The target is a lamin tail domain-containing protein from Oscillatoriales.

Target sequence: MLVILGVYSWLSTSPASAQVAIAEINYKGKVKGSESDEYIEIVNNGSTPADLSGWRIEAGNVDQVFYFPARTILNPGDRIRVYTNEIHPEWGGFSFASNQPIWNNKGDEGLLYDAAGNLVASQRYSS

Starting minibinder sequence: VPPPYPMTPEQEAAAKEFVREIKQNRKNGQKRGPLTPEQEARFAEKMKDYDPGAGYRALKAAKKQ

Co-folded model of the target and the binder:
Amino acid sequence: MLVILGVYSWLSTSPASAQVAIAEINYKGKVKGSESDEYIEIVNNGSTPADLSGWRIEAGNVDQVFYFPARTILNPGDRIRVYTNEIHPEWGGFSFASNQPIWNNKGDEGLLYDAAGNLVASQRYSS
Amino acid sequence: VPPPYPMTPEQEAAAKEFVREIKQNRKNGQKRGPLTPEQEARFAEKMKDYDPGAGYRALKAAKKQ
Repeated sequence: MLVILGVYSWLSTSPASAQVAIAEINYKGKVKGSESDEYIEIVNNGSTPADLSGWRIEAGNVDQVFYFPARTILNPGDRIRVYTNEIHPEWGGFSFASNQPIWNNKGDEGLLYDAAGNLVASQRYSS
Repeated sequence: VPPPYPMTPEQEAAAKEFVREIKQNRKNGQKRGPLTPEQEARFAEKMKDYDPGAGYRALKAAKKQ
């Protein structure tokens, strides 16, 4: 993707070989009330490992933040998920640890920031 | 039944401890912050060999046609 100076709205790519993106936001959890099984899925589309230590995820409609712990390395092509309040080892085992829903069923935005606070990826949905 | 091989038993326990520590910090008035530096150091040591993508790769391999 070409980065054009003065055009900022839709390009959140790095020129490096690592490119971490939001693959999916599953905003309709099956667990009624808490929706503990909602998740956001992160993928490394790049060619080098990505160190996610201290990166964070924010939702646009709630004041909740997930920070990736130290030593979180996501290799090229791999995917992980951060669940609202469940641990799924097959998806990395990360959780917001929230007793309440994170993702609004009618629409929301997921924001992924690197450790320096730069917006790396975002995904908006509506239903 | 989820397979245990994406994490060692120690790594599974650390992941559960991570969740508990987030919830405990919230009870102690830390609204949404990360683990404290001390909590982070303990977690990092327990997870030093953890590969967060291993479970995904195992799922992908199991779905191979």

All structures and binding outcomes here are computed predictions, and none has been tested by experiment.

The first variant makes the replacement K23F in the binder's first helix, where Lys23 hydrogen-bonds to target Asn85 and rests against Ala97. It is predicted to weaken binding relative to the starting design. Phenylalanine only grazes target Ala97 and Asn99, and its ring cannot supply the hydrogen bond, so a polar contact seems to be lost with little in return.

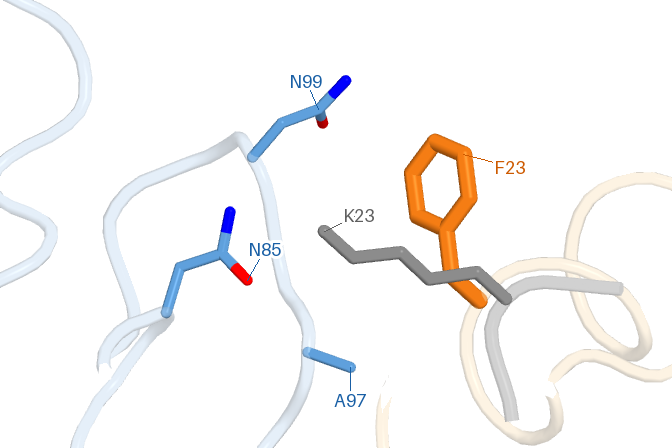
K23F near target Asn85, Ala97 and Asn99, with the old side chain gray, the new one orange and target residues blue. These views use one predicted model apiece and draw its polar contacts as dashes; only those that persist from model to model count as bonds in the text.

G55A adds a methyl group in the third helix, where the binder's Gly55 just brushes target Pro89 and Glu90. The variant scores below the starting design. Alanine meets Glu90, and binder Tyr56 gains a hydrogen bond to target Arg79, but Glu90 loses its backbone hydrogen bond with Tyr56 and its contact with binder Leu59. Even a methyl group may keep the helix from settling closely.

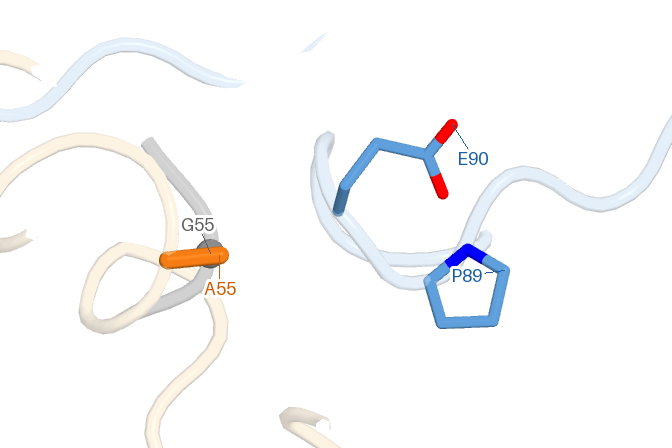
G55A beside target Pro89 and Glu90.

The next variant combines F18Q, D51L, P52E and L59A. Binder Phe18 lies against target Phe66 and Pro69, Asp51 near the like-charged Asp78, Pro52 against Phe94, and Leu59 against Glu90 and Trp91. Predicted affinity is far lower, and no reliable binding arrangement emerges. Stripping several nonpolar contacts is a plausible cause, though no single replacement can be blamed.

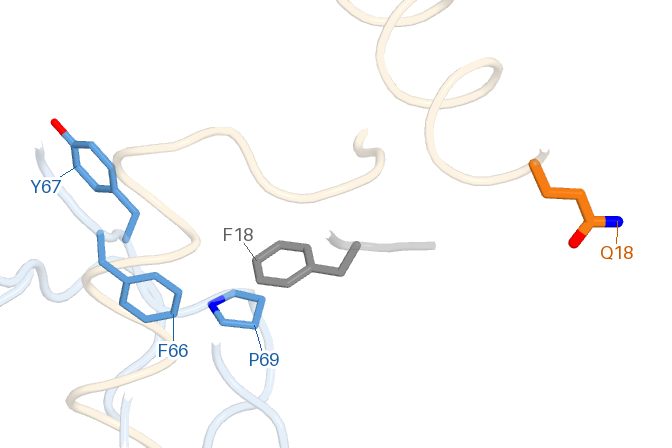
F18Q, laid onto the earlier design's pose, with target Phe66, Tyr67 and Pro69.

R32T shortens a binder loop residue that forms a salt bridge with target Asp63 and also touches Val65. Predicted affinity is essentially unchanged, and the starting design remains the running best. Threonine makes no lasting contact with the target, which suggests that the salt bridge contributes little, as is common for charge pairs exposed to water.

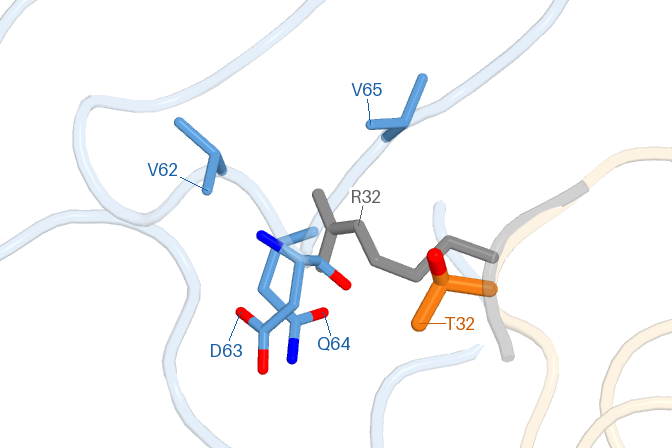
R32T beside target Val62, Asp63, Gln64 and Val65.

R32K exchanges the same arginine, with its contacts to target Asp63 and Val65, for another positive residue. This variant scores level with the running best and is not kept. Lysine reproduces both the salt bridge and the packing, and the position appears tolerant.

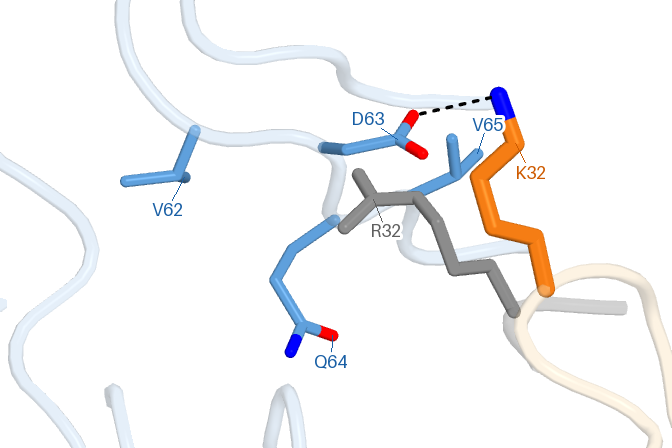
R32K beside target Val62, Asp63, Gln64 and Val65.

V19W enlarges a first-helix residue that sits against target Ile87 and Ala97. The replacement is expected to reduce affinity. Tryptophan reaches target Phe66, Pro69 and Gly93 through Ser95, hydrogen-bonding to the Gly93 backbone, and binder Tyr50 gains contact with Phe94. However, binder Phe18 leaves Phe66, Ile22 leaves Ala97, and Lys23 loses its bond to Asn85. The large ring probably makes its contacts by displacing its neighbors.

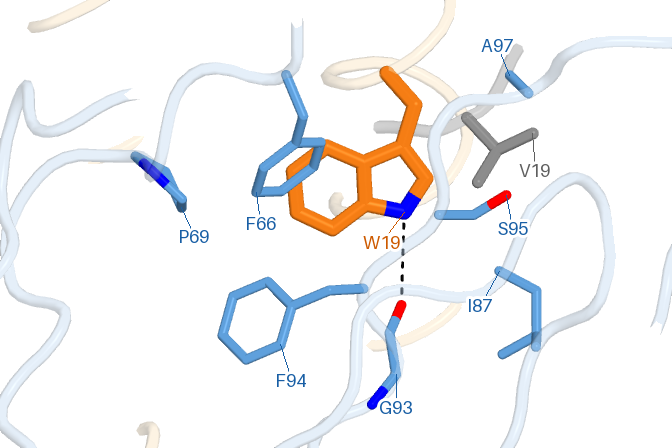
V19W among target Phe66, Pro69, Ile87, Gly93, Phe94, Ser95 and Ala97.

R26F, A44S, D51I and P52A come together. Binder Arg26 hydrogen-bonds to the backbone of target Phe96 and Ala97, Ala44 touches Arg71, Asp51 lies near Asp78, and Pro52 touches Phe94. The variant underperforms badly in silico, with no dependable placement on the target. Losing the arginine's hydrogen bonds or the proline's rigidity could each matter, but their effects cannot be separated.

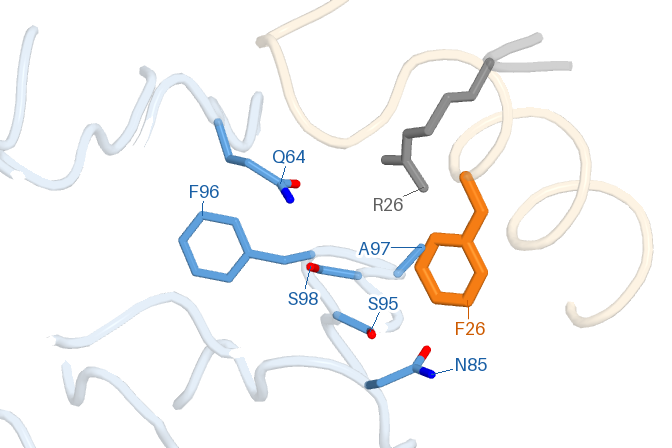
R26F, laid onto the earlier design's pose, with target Gln64, Asn85 and Ser95 through Ser98.

G55N puts a polar side chain on the binder glycine that skims target Pro89 and Glu90. Predicted affinity is lower. Asparagine touches Glu90 and hydrogen-bonds to the Pro89 backbone, and binder Ala15, Tyr50 and Tyr56 gain contacts. Yet the Tyr56 backbone bond to Glu90 disappears again, and binder Leu59 loses both Glu90 and Trp91. Because alanine causes similar losses, the likely problem is having a side chain here at all.

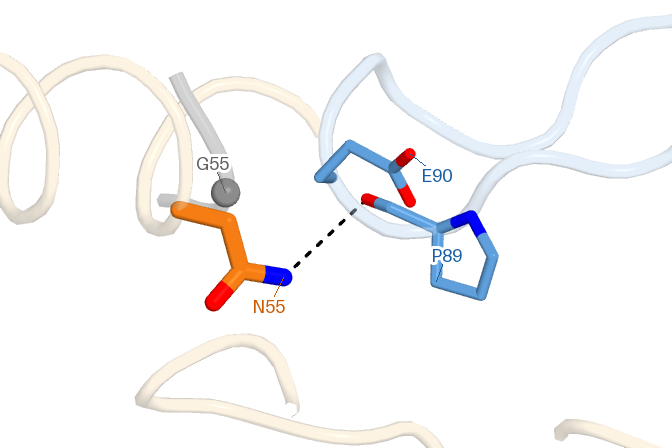
G55N beside target Pro89 and Glu90.

P34Q replaces a binder loop proline that rests on target Tyr67. It is predicted to strengthen binding, and this variant becomes the running best. Glutamine still lies against Tyr67, so the local contact does not explain the gain. Elsewhere, binder Ala15 meets target Ile87, Lys23 hydrogen-bonds to Asn99, and Lys31 makes a backbone hydrogen bond to Gln64, while Phe18 loses Pro69. Removing the proline's constraint may let the loop and adjoining helix fit better.

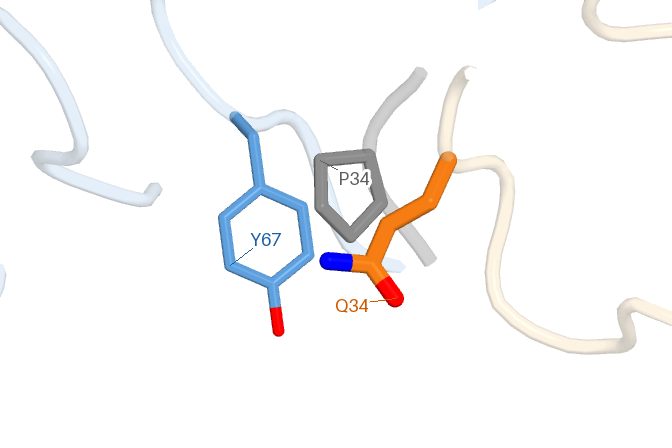
P34Q beside target Tyr67.

With Gln34 in place, a variant introduces A15L, R32Y, Q34K and K46A. Binder Ala15 touches target Ile87, Arg32 pairs with Glu58 and Asp63 and touches Val65, Gln34 touches Tyr67, and Lys46 has no consistent partner. Predicted affinity stays about the same, so none is carried forward. Leucine reaches target Gly93 and Phe94, while tyrosine hydrogen-bonds to Asp63 and lies along Gln64, Val65 and Tyr67. Lys34 keeps Tyr67, and Ala46 stays clear of the target. Lost hydrogen bonds to target Asn99 and Gln64 may offset the added packing.

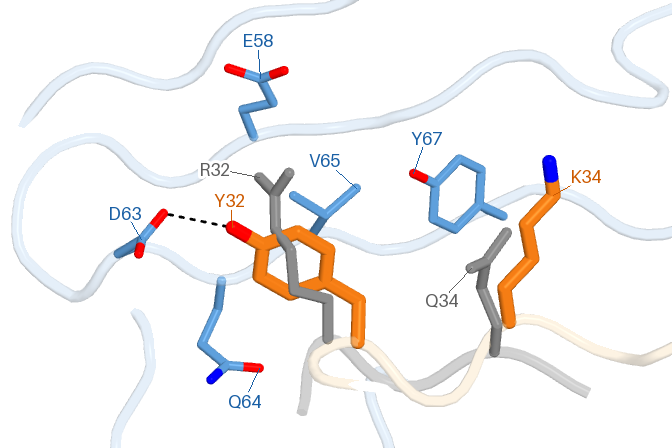
R32Y and Q34K with target Glu58, Asp63, Gln64, Val65 and Tyr67.

K16R alters a first-helix lysine that leans on target Ile87. The variant scores on a par with the running best and is set aside. Arginine makes the same contact, probably because both side chains offer a similar hydrocarbon stem.

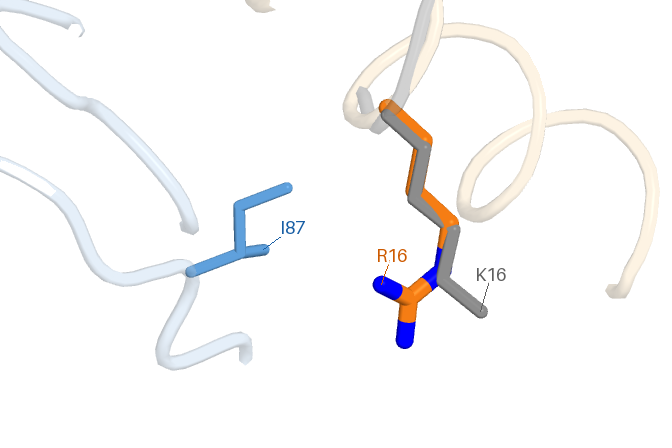
K16R beside target Ile87.

Another variant joins K23F, R26E, Y56Q and R57I. Binder Lys23 hydrogen-bonds to target Asn85 and Asn99, and Arg26 to Gln64 and the backbone of Phe96 and Ala97. Tyr56 lies against target Asp78, Arg79 and Trp91, with its backbone bonded to Glu90, while Arg57 forms a salt bridge with Asp78. The combination is expected to reduce affinity sharply, and the model finds no convincing complex. K23F is already unfavorable alone, and disturbing the first and third helices together probably removes too much support.

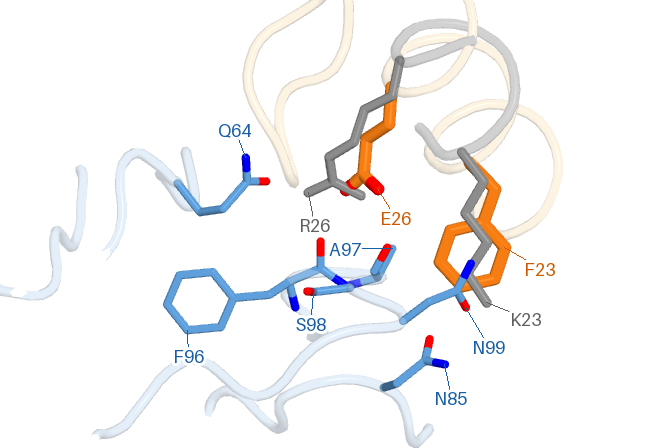
K23F and R26E, laid onto the earlier design's pose, with target Gln64, Asn85 and Phe96 through Asn99.

P52K changes only the binder loop proline that touches target Phe94. It scores far below the running best, leaving the binder without a well-defined position. A long, charged side chain probably suits this largely nonpolar patch poorly, and the proline may also shape the turn into the third helix. Both earlier variants that replace Pro52 fare similarly, so its loss could have contributed there too.

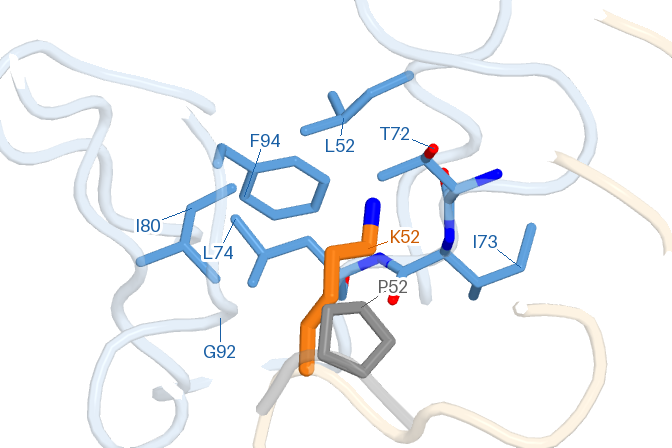
P52K, laid onto the earlier design's pose, with target Leu52, Thr72, Ile73, Leu74, Ile80, Gly92 and Phe94.

P6V, E45V, Y50S and Y56W follow as a group. Binder Pro6 touches target Pro89, Glu45 makes no stable contact, Tyr50 touches Gly92 and hydrogen-bonds to its backbone, and Tyr56 sits against Asp78, Arg79 and Trp91. The variant is predicted to weaken binding greatly. Trp56 preserves the tyrosine's contacts, but neither valine holds onto the target, and Ser50 only skims target Arg71. Binder Phe43 also loses target Pro69, and the hydrogen bonds from Lys23 to Asn99 and from Lys31 to Gln64 vanish. The lost contacts at positions 6 and 50 are plausible causes, though neither is tested alone.

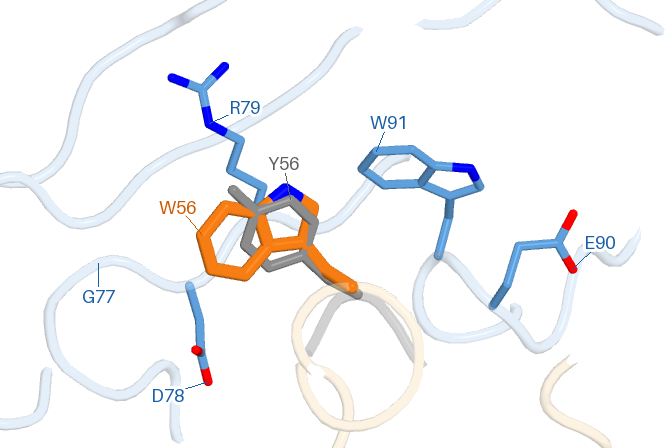
Y56W with target Gly77, Asp78, Arg79, Glu90 and Trp91.

A further variant carries A15M, R32Y, R42E and Y50W. Binder Ala15 touches target Ile87, Arg32 contacts Glu58, Asp63 and Val65, Arg42 has no regular partner, and Tyr50 engages Gly92. It outperforms the running best in silico and takes its place, with all four replacements kept. Methionine meets target Gly93, tyrosine again bonds to Asp63 and covers Gln64, Val65 and Tyr67, and tryptophan spreads across Arg71, Thr72 and Phe94. Glu42 stays off the interface. Binder Pro6, Met7 and Phe18 gain contacts, while Tyr5, Val19 and Lys23 lose some. Broader packing may explain the gain, but no one replacement can be credited, and R32Y has already appeared in a variant with no net benefit.

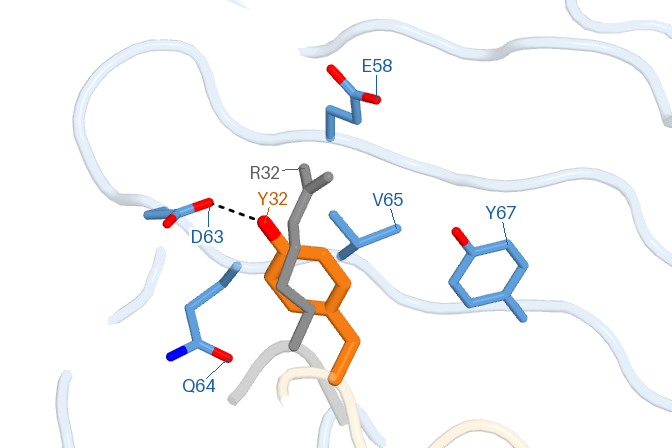
R32Y with target Glu58, Asp63, Gln64, Val65 and Tyr67.

R57H changes the third-helix arginine that forms a salt bridge with target Asp78. Predicted affinity is lower than for the running best. Histidine still touches and hydrogen-bonds to Asp78, and binder Pro52 gains contact with target Phe94, but the salt bridge is gone. A mostly neutral histidine is probably a poorer partner for this aspartate, especially with the binder's own Asp51 nearby.

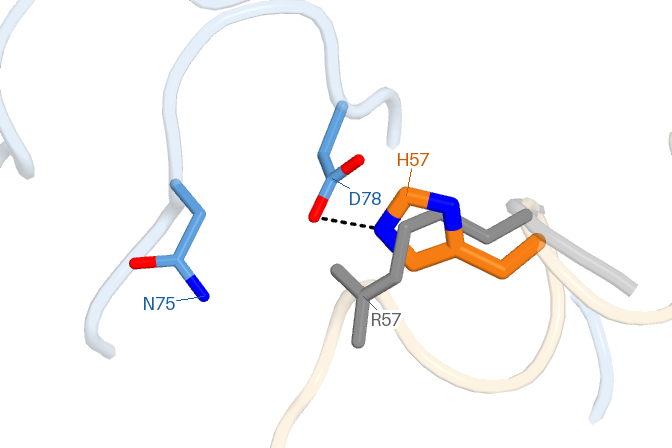
R57H with target Asn75 and Asp78.

The best design overall therefore carries A15M, R32Y, P34Q, R42E and Y50W. It scores far above the starting design, and its interface is predicted with confidence.

Final sequence: VPPPYPMTPEQEAAMKEFVREIKQNRKNGQKYGQLTPEQEAEFAEKMKDWDPGAGYRALKAAKKQ

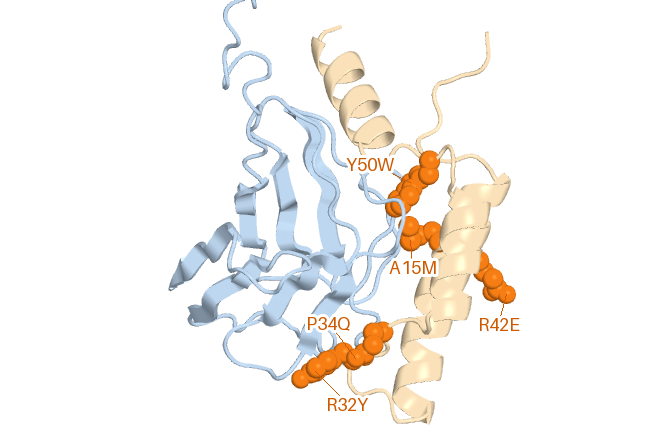
The final complex, with the target pale blue, the binder pale orange and side chains that differ from the start as orange spheres.

The predictions favor a binder that spreads nonpolar side chains over this target's loops and strand edges. In the first helix, Phe18 covers target Phe66 and Pro69, Ile22 meets Ala97, and a compact Val19 fits against Ile87. Lysine is preferred to phenylalanine at binder position 23, and Arg26 supplies hydrogen bonds to the target backbone at Phe96 and Ala97. Binder Pro6 and Met7 cover target Pro89, while Glu40 and Phe43 engage Ala70 and Pro69. Glutamine is favored over proline at 34. Met15, Tyr32 and Trp50 are supported only as part of a group, and position 32 tolerates quite different side chains.

Around the third helix, the predictions favor proline at 52, glycine at 55, an aromatic ring at 56 against target Asp78, Arg79 and Trp91, arginine at 57 facing Asp78, and Leu59 against Glu90 and Trp91. They disfavor replacing Pro52, adding a side chain at 55, putting tryptophan at 19, giving up the charge at 57, and stripping several established contacts at once.